# Designing a nanobody against a SufE family protein

The target was a SufE family protein from the bacterial phylum Chloroflexota; the chain shown may be one domain of it. SufE proteins are known for helping to supply sulfur for iron-sulfur cluster assembly.

Target sequence: MERLMTPKDYLETIAEDLADLTREEKLLTLRDYGEQLPPMDDTLKTEENMVPGCASATYIVCHHNPDGTLHFIGDSQSFISKGYIYVLTQAFNGCTPQELANSQDYVQAFAEKTGVRLSMIASRANVFERIYHFMQMKALAQ

The binder was a nanobody, a single antibody domain that usually meets its target through three loops, CDR1, CDR2 and CDR3.

Starting binder sequence: QVQLQESGGGLVQAGGSLRLSCAASGNILLLNRMGWYRQAPGKEREFVAAIRYFGKTTYADSVKGRFTISRDNAKNTVYLQMNSLKPEDTAVYYCASGVKLYWGQGTQVTVSS

Co-folded model of the target and the binder:
């Protein structure tokens, strides 16, 4: 399979699909997305790989491909966070570190447009962005 | 990212019915909008029908009332029920993602007089 969409294109497309959904439909969609994550090897579920500030244990691992692009693996105890991980890994797997670093505005716009705060407990308002920022940290830590 | 496999095509008499299936696998972010397109010999590929994840549908005017698109999200499968078929419906029918980046190989539908 070839990568045909930029992170911007992925995030904008998915945000449009989610923005006019009801709260229940958004939650069902995120659950379905999270179910697509492959199981993470328990040996990777370490403190070094844990996203800080998340109420449920959430893990991200970053690999650098030989061509300099990135590959992320993630897991969480929260089905909502698993859904977020699926969105973020599909958007950024195969991107360059520069593409990842330059995507802050698209990630913020996704979180705002999809209305996750309106559909969820307020304490979860920033989880999507926390995972993204942790991905940036993992990409730099080579 | 996405693999699409059509089935269900064939030869049918005018006025008959066929049901096409499209089994999808891969990145389900790209399956929120699924559709059917068709291409007759010597013509451009044209839109037939589309369906969104929770069931909202759109149809080309030429097929409204005769064709019904549906989906089963548990199986990641989209269907096209084609009734009251006409010779002008003869084409290769393609399943596509909503952004038209991923296509199946197509299934031939031939409607004889």
């Amino acid at each position: 399979m070839e990568r045909l969409m930029t992170p911007k294109d992925y995030l904008e497309t998915i945000a449009e699909d989610l923005a006019d959904l009801t709260r229940e439909e958004k939650l069902l969609t995120l659950r379905d997305y999270g179910e697509q994550l492959p199981p993470m090897d328990d040996t990777l579920k370490t403190e070094e790989n844990m996203v800080p500030g998340c109420a449920s244990a959430t893990y991200i691992v970053c690999h650098h491909n030989p061509d300099g692009t990135l590959h992320f693996i993630g897991d969480s105890q929260s089905f909502i966070s698993k859904g977020y991980i699926y969105v973020l890994t599909q958007a950024f797997n195969g991107c360059t570190p520069q593409e990842l670093a330059n995507s802050q505005d698209y990630v913020q716009a996704f979180a705002e447009k999809t209305g996750v705060r309106l559909s969820m407990i307020a304490s979860r308002a920033n989880v999507f962005e926390r995972i993204y920022h942790f991905m940036q940290m993992k990409a730099l830590a080579q | 990212q996405v693999q699409l496999q059509e089935s269900g095509g064939g030869l049918v008499q005018a006025g008959g019915s066929l049901r096409l299936s499209c089994a999808a696998s891969g990145n389900i972010l790209l399956l929120n909008r699924m559709g059917w397109y068709r291409q007759a010999p010597g013509k451009e590929r044209e839109f037939v029908a589309a369906i969104r994840y929770f069931g909202k549908t759109t149809y080309a005017d030429s097929v409204k009332g005769r064709f019904t698109i549906s989906r089963d999200n548990a199986k990641n499968t989209v269907y096209l029920q084609m009734n009251s078929l006409k010779p002008e419906d003869t084409a290769v029918y393609y399943c596509a993602s909503g952004v038209k980046l991923y296509w199946g190989q197509g299934t031939q539908v031939t409607v004889s007089s």

Both chains are numbered sequentially, so antibody numbering schemes do not apply.

The site discussed here was mostly helical. Its helices presented Tyr10, Thr13, Ile14, Glu16, Asp17, Glu25, Leu28, Thr29, Asp32, Tyr33, Gln36, Tyr86 and Gln90, while Met5, Asp20 and Leu21 lay in loops. It therefore offered acidic groups, aromatic rings and greasy patches close together.

The structures were computed, and the binding effects, however plausible, are predictions that no experiment has tested. Each candidate was compared with the baseline, meaning the best design so far. At the outset, the baseline's placement on the target could not be modelled with confidence, so its contacts were unknown.

## 1. p.Val99Ala

Val99 sat in CDR3. The edit trimmed this greasy side chain to a single methyl group. What Val99 did at the interface was unclear, because the baseline had no reliable placement.

The p.Val99Ala candidate was built from the baseline. Toward the target, it was predicted to be neither stronger nor weaker. The baseline stayed as it was. Ala99 could not be placed reliably either, so the contacts gave no reason for the tie.

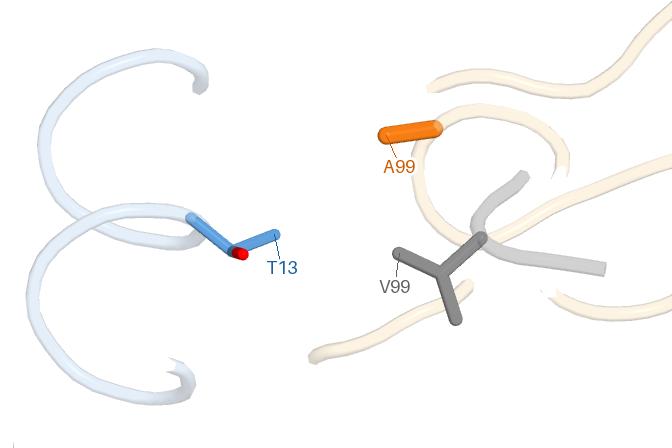
Close-up of p.Val99Ala, with the old side chain in gray, the new one in orange and the target's Thr13 in blue. The close-ups each come from a single predicted structure, whose polar contacts are dashed; the description keeps to bonds found in a majority of the models.

## 2. p.Phe54Tyr

Phe54 belonged to CDR2, and its contacts were likewise unknown. The edit kept the aromatic ring and added a hydroxyl group.

Carrying p.Phe54Tyr, the binder was predicted to form a weaker interaction with the target than the baseline did, and the edit was dropped. No trustworthy contacts emerged for Tyr54. The added polarity may have suited a greasy setting poorly, but that is only an inference.

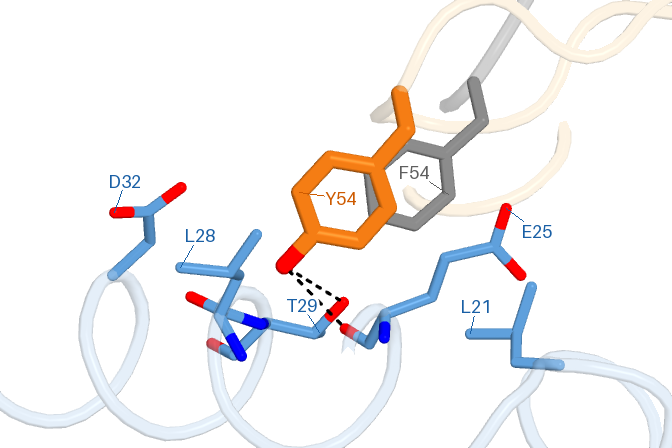
Close-up of p.Phe54Tyr, with the target's Leu21, Glu25, Leu28, Thr29 and Asp32.

## 3. p.Arg33Tyr

Arg33, in CDR1, carried a positive charge, though its partners on the target could not yet be identified. The edit replaced it with a neutral aromatic residue.

Swapping in p.Arg33Tyr was predicted to leave the binder a weaker binder of the target, so Arg33 was kept. The new pose was no more certain than the old. Since the site is rich in acidic residues, losing a positive charge is a reasonable suspect.

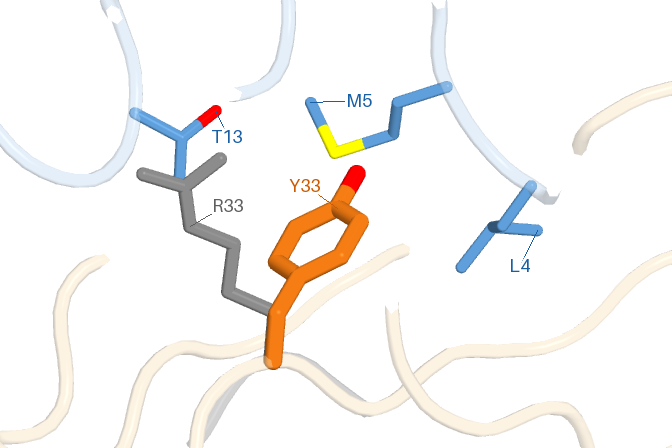
Close-up of p.Arg33Tyr, the old binder laid onto the new pose, with the target's Leu4, Met5 and Thr13.

## 4. p.Leu101Met

Leu101 lay in CDR3, its role at the interface unresolved. The edit exchanged one greasy side chain for another of similar size, longer and more flexible.

Binding after p.Leu101Met was predicted to be the same, and the baseline was retained. Met101 held no lasting contact with the target. The tie may simply reflect how alike the two side chains are.

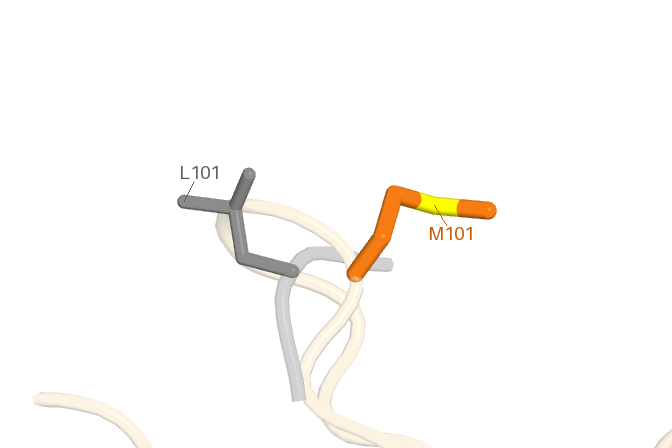
Close-up of p.Leu101Met, the old binder laid onto the new pose, with no target residue close enough to be drawn.

## 5. p.Gly26Val/p.Asn32Leu/p.Phe54Ile

This candidate changed two CDR1 positions and one in CDR2. Gly26 gained a branched side chain, polar Asn32 became greasy, and Phe54 lost its ring. None of the three original residues had known contacts.

The combined change was predicted to hurt binding, and the baseline was unchanged. The new residues could not be placed confidently. With three edits made together, the loss cannot be assigned to any one of them.

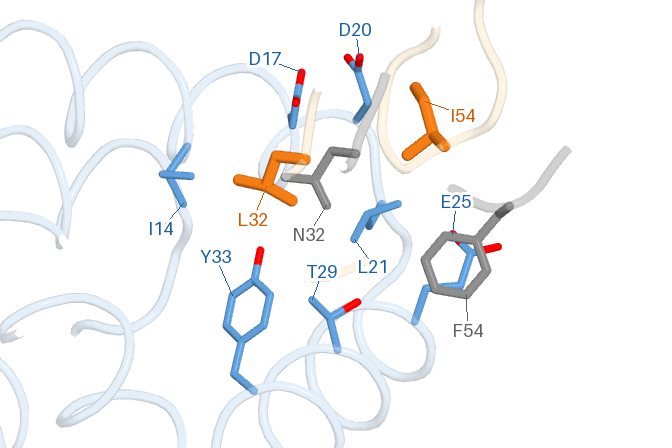
Close-up of p.Asn32Leu and p.Phe54Ile, with the target's Ile14, Asp17, Asp20, Leu21, Glu25, Thr29 and Tyr33.

## 6. p.Leu29Tyr/p.Tyr53Met/p.Tyr102Phe

Here one edit fell in each loop: Leu29 in CDR1 became aromatic, Tyr53 in CDR2 became a flexible greasy chain, and Tyr102 in CDR3 lost its hydroxyl. The original contacts were again unknown.

The triple candidate was built from the baseline. Toward the target, it was predicted to be the weaker binder, and none of its edits was kept. No reliable contacts appeared, so neither the cause nor the responsible position could be identified.

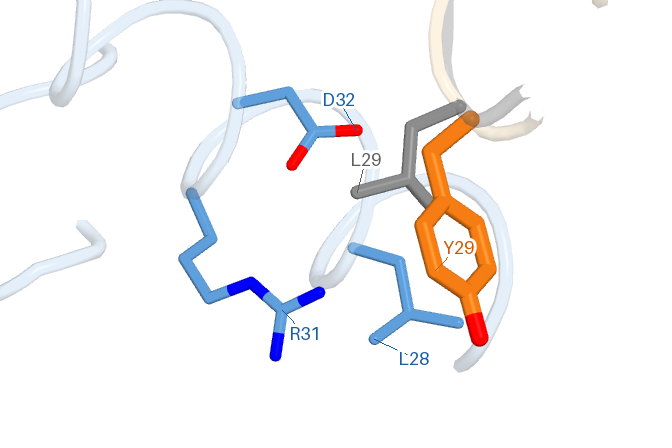
Close-up of p.Leu29Tyr, the old binder laid onto the new pose, with the target's Leu28, Arg31 and Asp32.

## 7. p.Leu29Phe

This candidate changed CDR1 position 29 alone, replacing Leu29 with a bulkier aromatic residue. Leu29's own contacts were still unresolved.

Carrying p.Leu29Phe, the binder was predicted to form an interaction with the target that was weaker than the baseline's. Leu29 stayed. A poor fit for the larger ring is possible, but Phe29 had no dependable placement to support that reading.

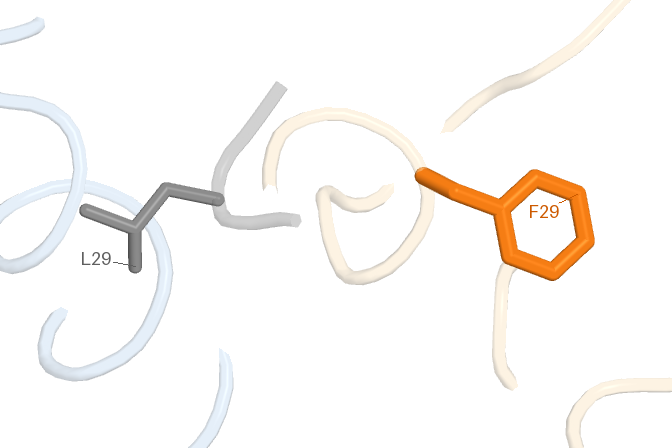
Close-up of p.Leu29Phe, the old binder laid onto the new pose, with no target residue close enough to be drawn.

## 8. p.Ile28Tyr

Ile28, also in CDR1, was a greasy, branched residue with no known contacts. The edit put a larger aromatic side chain in its place.

Swapping in p.Ile28Tyr was predicted to leave the binder a stronger binder of the target. The edit was carried forward, making Tyr28 part of the new baseline. Contacts could now be described: Tyr28 lay against the target's Tyr33, Gln36 and Tyr86, and its backbone formed a hydrogen bond to Tyr86. The larger aromatic surface probably suited these neighbors, two of them aromatic themselves.

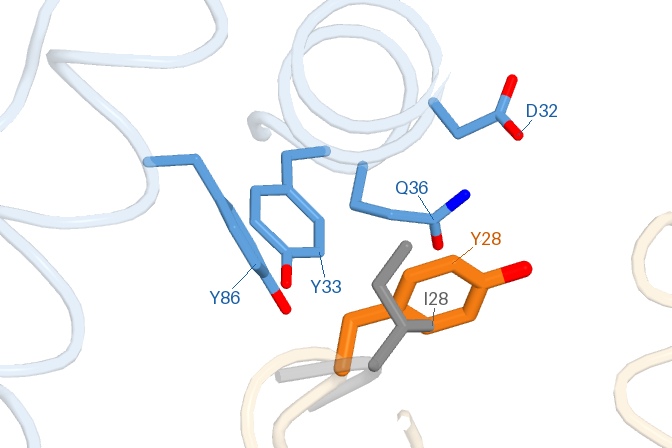
Close-up of p.Ile28Tyr, with the target's Asp32, Tyr33, Gln36 and Tyr86.

## 9. p.Asn32Phe

In the new baseline, Asn32 of CDR1 formed hydrogen bonds to the target's Asp17 and Tyr33 and also rested against Asp17. The edit gave up this polar side chain for a greasy ring.

Binding after p.Asn32Phe was predicted to be stronger, and the edit joined p.Ile28Tyr in the baseline. Phe32 lost the hydrogen bonds but covered both Asp17 and Leu21. Burying greasy surface beside Leu21 may have outweighed the lost polar contacts.

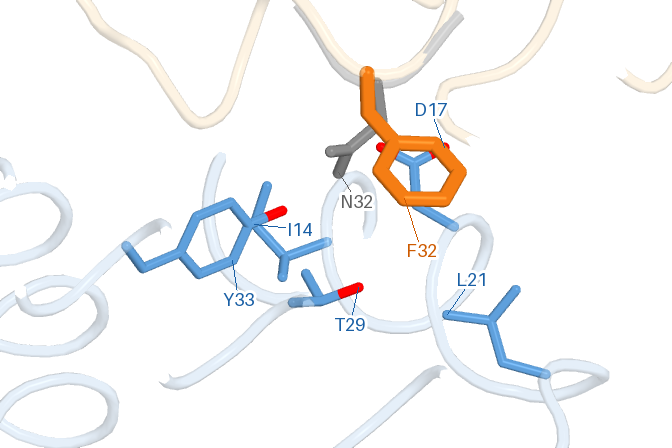
Close-up of p.Asn32Phe, with the target's Ile14, Asp17, Leu21, Thr29 and Tyr33.

## 10. p.Arg52Gly

Arg52, in CDR2, did two jobs in the baseline: its side chain formed a hydrogen bond to the backbone of the target's Asp17 and a salt bridge with Asp20. The edit removed the side chain altogether.

The p.Arg52Gly change was predicted to hurt binding, so Arg52 was retained. Gly52 made no lasting contact, and the pose shifted. Binder residue Leu31 now met the target's Tyr33 and Gln36, and Phe32 met Ile14. In exchange, Asn27 lost its hydrogen bond to Tyr10, while Tyr28 lost its contact with Tyr33 and its backbone bond to Tyr86. Removing the positive charge that faced Asp20 is the likeliest reason.

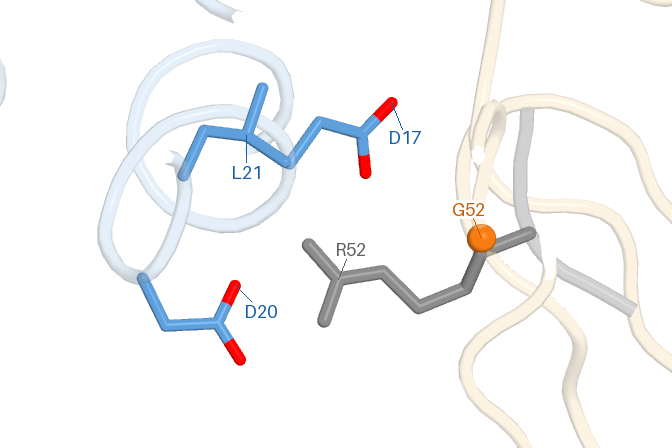
Close-up of p.Arg52Gly, with the target's Asp17, Asp20 and Leu21.

## 11. p.Phe32Ile/p.Val99Ile/p.Lys100Gly

Phe32 in CDR1 covered the target's Asp17 and Leu21, whereas Val99 and Lys100 in CDR3 had no lasting target contacts. The edits replaced the ring with a branched chain, enlarged residue 99 slightly and stripped residue 100 of its charged side chain.

The triple candidate was built from the baseline. Toward the target, it was predicted to be much the weaker binder, and the baseline held. A confident placement was lost as well. Losing the ring at position 32 could have contributed, but the edits were not separated.

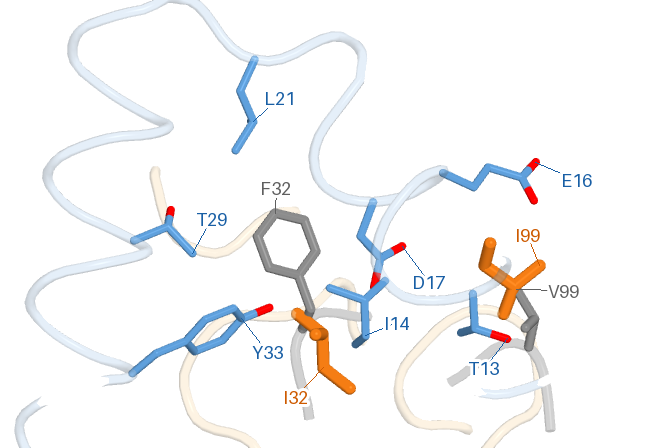
Close-up of p.Phe32Ile and p.Val99Ile, with the target's Thr13, Ile14, Glu16, Asp17, Leu21, Thr29 and Tyr33.

## 12. p.Phe32Tyr

This edit returned to CDR1 position 32 alone. Phe32 still lay over the target's Asp17 and Leu21; tyrosine would keep the ring and add a hydroxyl.

Carrying p.Phe32Tyr, the binder was predicted to form a far weaker interaction with the target than the baseline did. Phe32 was kept. The new pose was too uncertain to show what Tyr32 touched. The more polar ring may have fitted less well near Leu21, though so large a loss remains only partly explained.

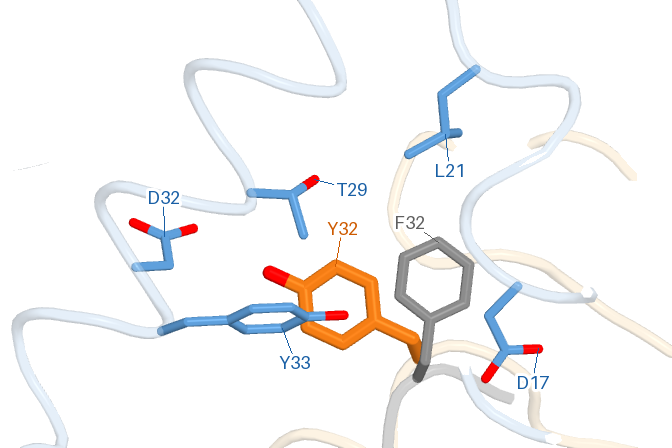
Close-up of p.Phe32Tyr, with the target's Asp17, Leu21, Thr29, Asp32 and Tyr33.

## 13. p.Leu30Val/p.Tyr53Asn/p.Lys100Tyr

Leu30 in CDR1 rested against the target's Met5 and Tyr10. Tyr53 in CDR2 touched Asp32 and formed a hydrogen bond to it. Lys100 in CDR3 had no lasting contact. The edits shortened the first, replaced the second's ring with a small polar group and made the third aromatic.

Swapping in all three was predicted to leave the binder a weaker binder of the target, and the baseline stood. Val30 lost its target contacts, Asn53 formed a hydrogen bond to Thr29 instead, and Tyr100 reached Met5. The pose also shifted: Phe32 moved onto Asp32, Tyr33 and Gln36, while Asn27 lost its bond to Tyr10 and Tyr28 lost its contact with Tyr33 and its backbone bond to Tyr86. The smaller side chains at positions 30 and 53 may have weakened the original footing, but the trial does not separate them.

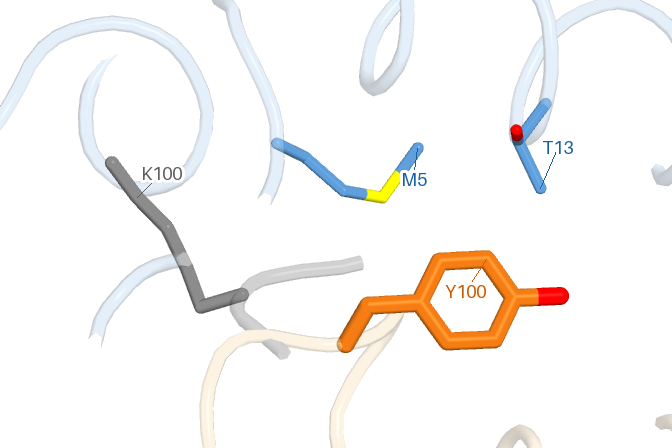
Close-up of p.Lys100Tyr, the old binder laid onto the new pose, with the target's Met5 and Thr13.

## 14. p.Tyr28Ile/p.Leu29Ala/p.Val99Ala

Tyr28 in CDR1 lay against the target's Tyr33, Gln36 and Tyr86, with its backbone bonded to Tyr86. Its neighbor Leu29 touched Ile14, Tyr33, Tyr86, Val87 and Gln90. Val99 in CDR3 had no lasting contact. The edits restored the starting isoleucine at position 28 and cut residues 29 and 99 down to alanine.

Binding after the triple edit was predicted to be stronger, and all three changes entered the baseline. Ile28 kept every contact listed for Tyr28, including the backbone bond. Ala29 kept only Ile14 and Tyr33, and Ala99 just grazed Thr13. Elsewhere, Asn27 gained a hydrogen bond to Tyr86, Arg52 lost its bond to the backbone of Asp17, and Tyr53 no longer rested against Asp32. These contacts do not clearly explain the gain, nor can it be credited to one edit.

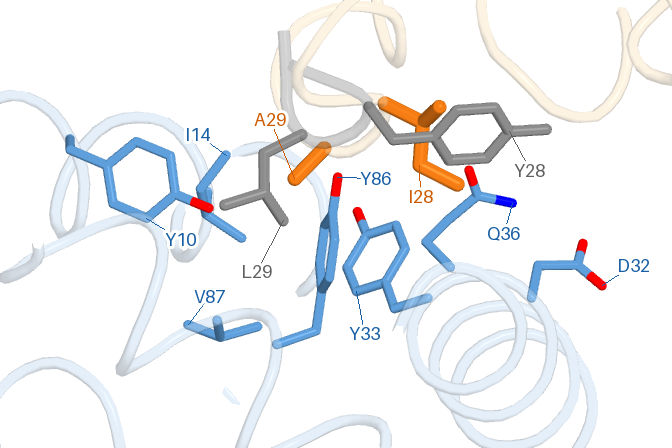
Close-up of p.Leu29Ala and p.Tyr28Ile, with the target's Tyr10, Ile14, Asp32, Tyr33, Gln36, Tyr86 and Val87.

## 15. p.Ala29Ile/p.Phe32Ser/p.Ala99Val

Ala29 in CDR1 touched the target's Ile14 and Tyr33, Phe32 covered Asp17 and Leu21, and Ala99 in CDR3 grazed Thr13. The edits enlarged residue 29, swapped the ring at position 32 for a small polar group and restored valine at position 99.

The combined change was predicted to hurt binding, and the baseline remained. Ile29 reached Tyr10, Ile14, Tyr33, Tyr86, Val87 and Gln90, Val99 met Met5, and Ser32 formed a hydrogen bond to Asp17. Ile28 also gained contact with Asp32, and Tyr102 with Leu4, while Asn27 lost its contact with Tyr10 and Leu30 its contact with Met5. The wider reach of Ile29 did not rescue the candidate. Losing the greasy cover over Leu21 is a plausible cause, though not an isolated one.

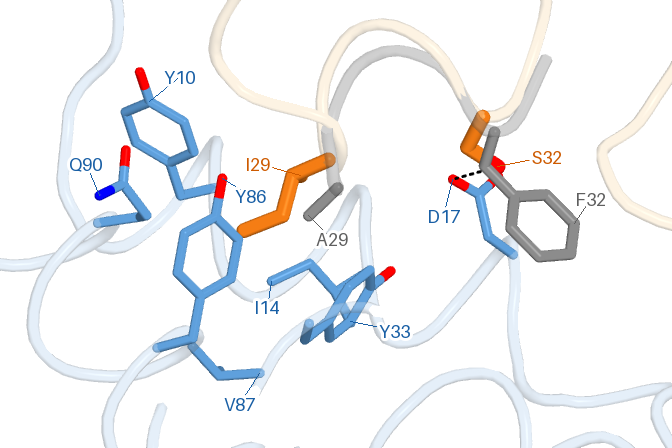
Close-up of p.Ala29Ile and p.Phe32Ser, with the target's Tyr10, Ile14, Asp17, Tyr33, Tyr86, Val87 and Gln90.

## The best design

The best design was the candidate from section 14. It differed from the starting binder by p.Leu29Ala/p.Asn32Phe/p.Val99Ala, since position 28 had returned to isoleucine. It was predicted to bind far better than the start, through an interface modelled with moderate confidence.

Final binder sequence: QVQLQESGGGLVQAGGSLRLSCAASGNIALLFRMGWYRQAPGKEREFVAAIRYFGKTTYADSVKGRFTISRDNAKNTVYLQMNSLKPEDTAVYYCASGAKLYWGQGTQVTVSS

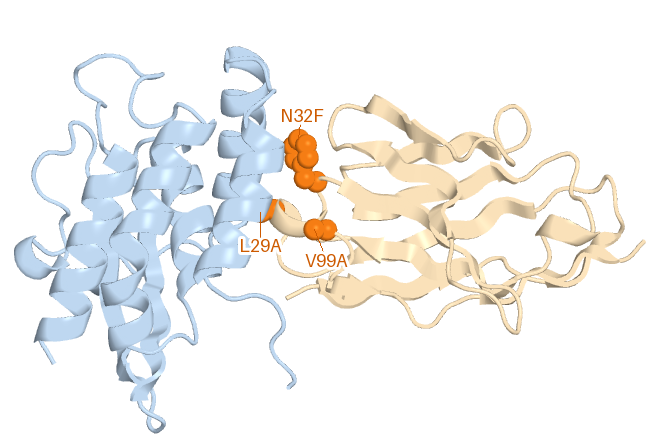
The whole final complex, with the target in pale blue, the binder in pale orange and the side chains that differ from the start shown as orange spheres.

## What this target wants from a binder

The predictions favored an interface carried mainly by CDR1, with support from CDR2. Position 32 gave the clearest lesson: phenylalanine, lying over the target's Asp17 and Leu21, was favored over asparagine and strongly over tyrosine. Isoleucine and serine there also appeared in losing candidates, but alongside other edits.

Positive charge was favored at positions 33 and 52. In the final model, Arg33 formed a salt bridge with Asp17, and Arg52 formed one with Asp20. Replacing either arginine with the neutral residue tried was predicted to weaken binding.

Position 54 favored phenylalanine, which lay against Leu21, Glu25 and Leu28 in the final model; tyrosine was predicted to be worse. Leu30, against Met5 and Tyr10, and Tyr53, bonded to Asp32, look worth keeping, although their replacements were tried only in groups.

Position 28 suited a greasy or aromatic side chain facing Tyr33, Gln36 and Tyr86. Tyrosine helped at first, yet isoleucine served in the best design. At position 29, alanine belonged to the winning combination, while phenylalanine alone was predicted to be worse in the starting design. Small is therefore a sensible first choice there, not a proven rule.

CDR3 appeared more forgiving: p.Val99Ala and p.Leu101Met were each predicted to be neutral in the starting design. Overall, the predictions advise against removing the arginines or adding polarity to the rings at positions 32 and 54. They also caution against judging a candidate by how widely one side chain reaches.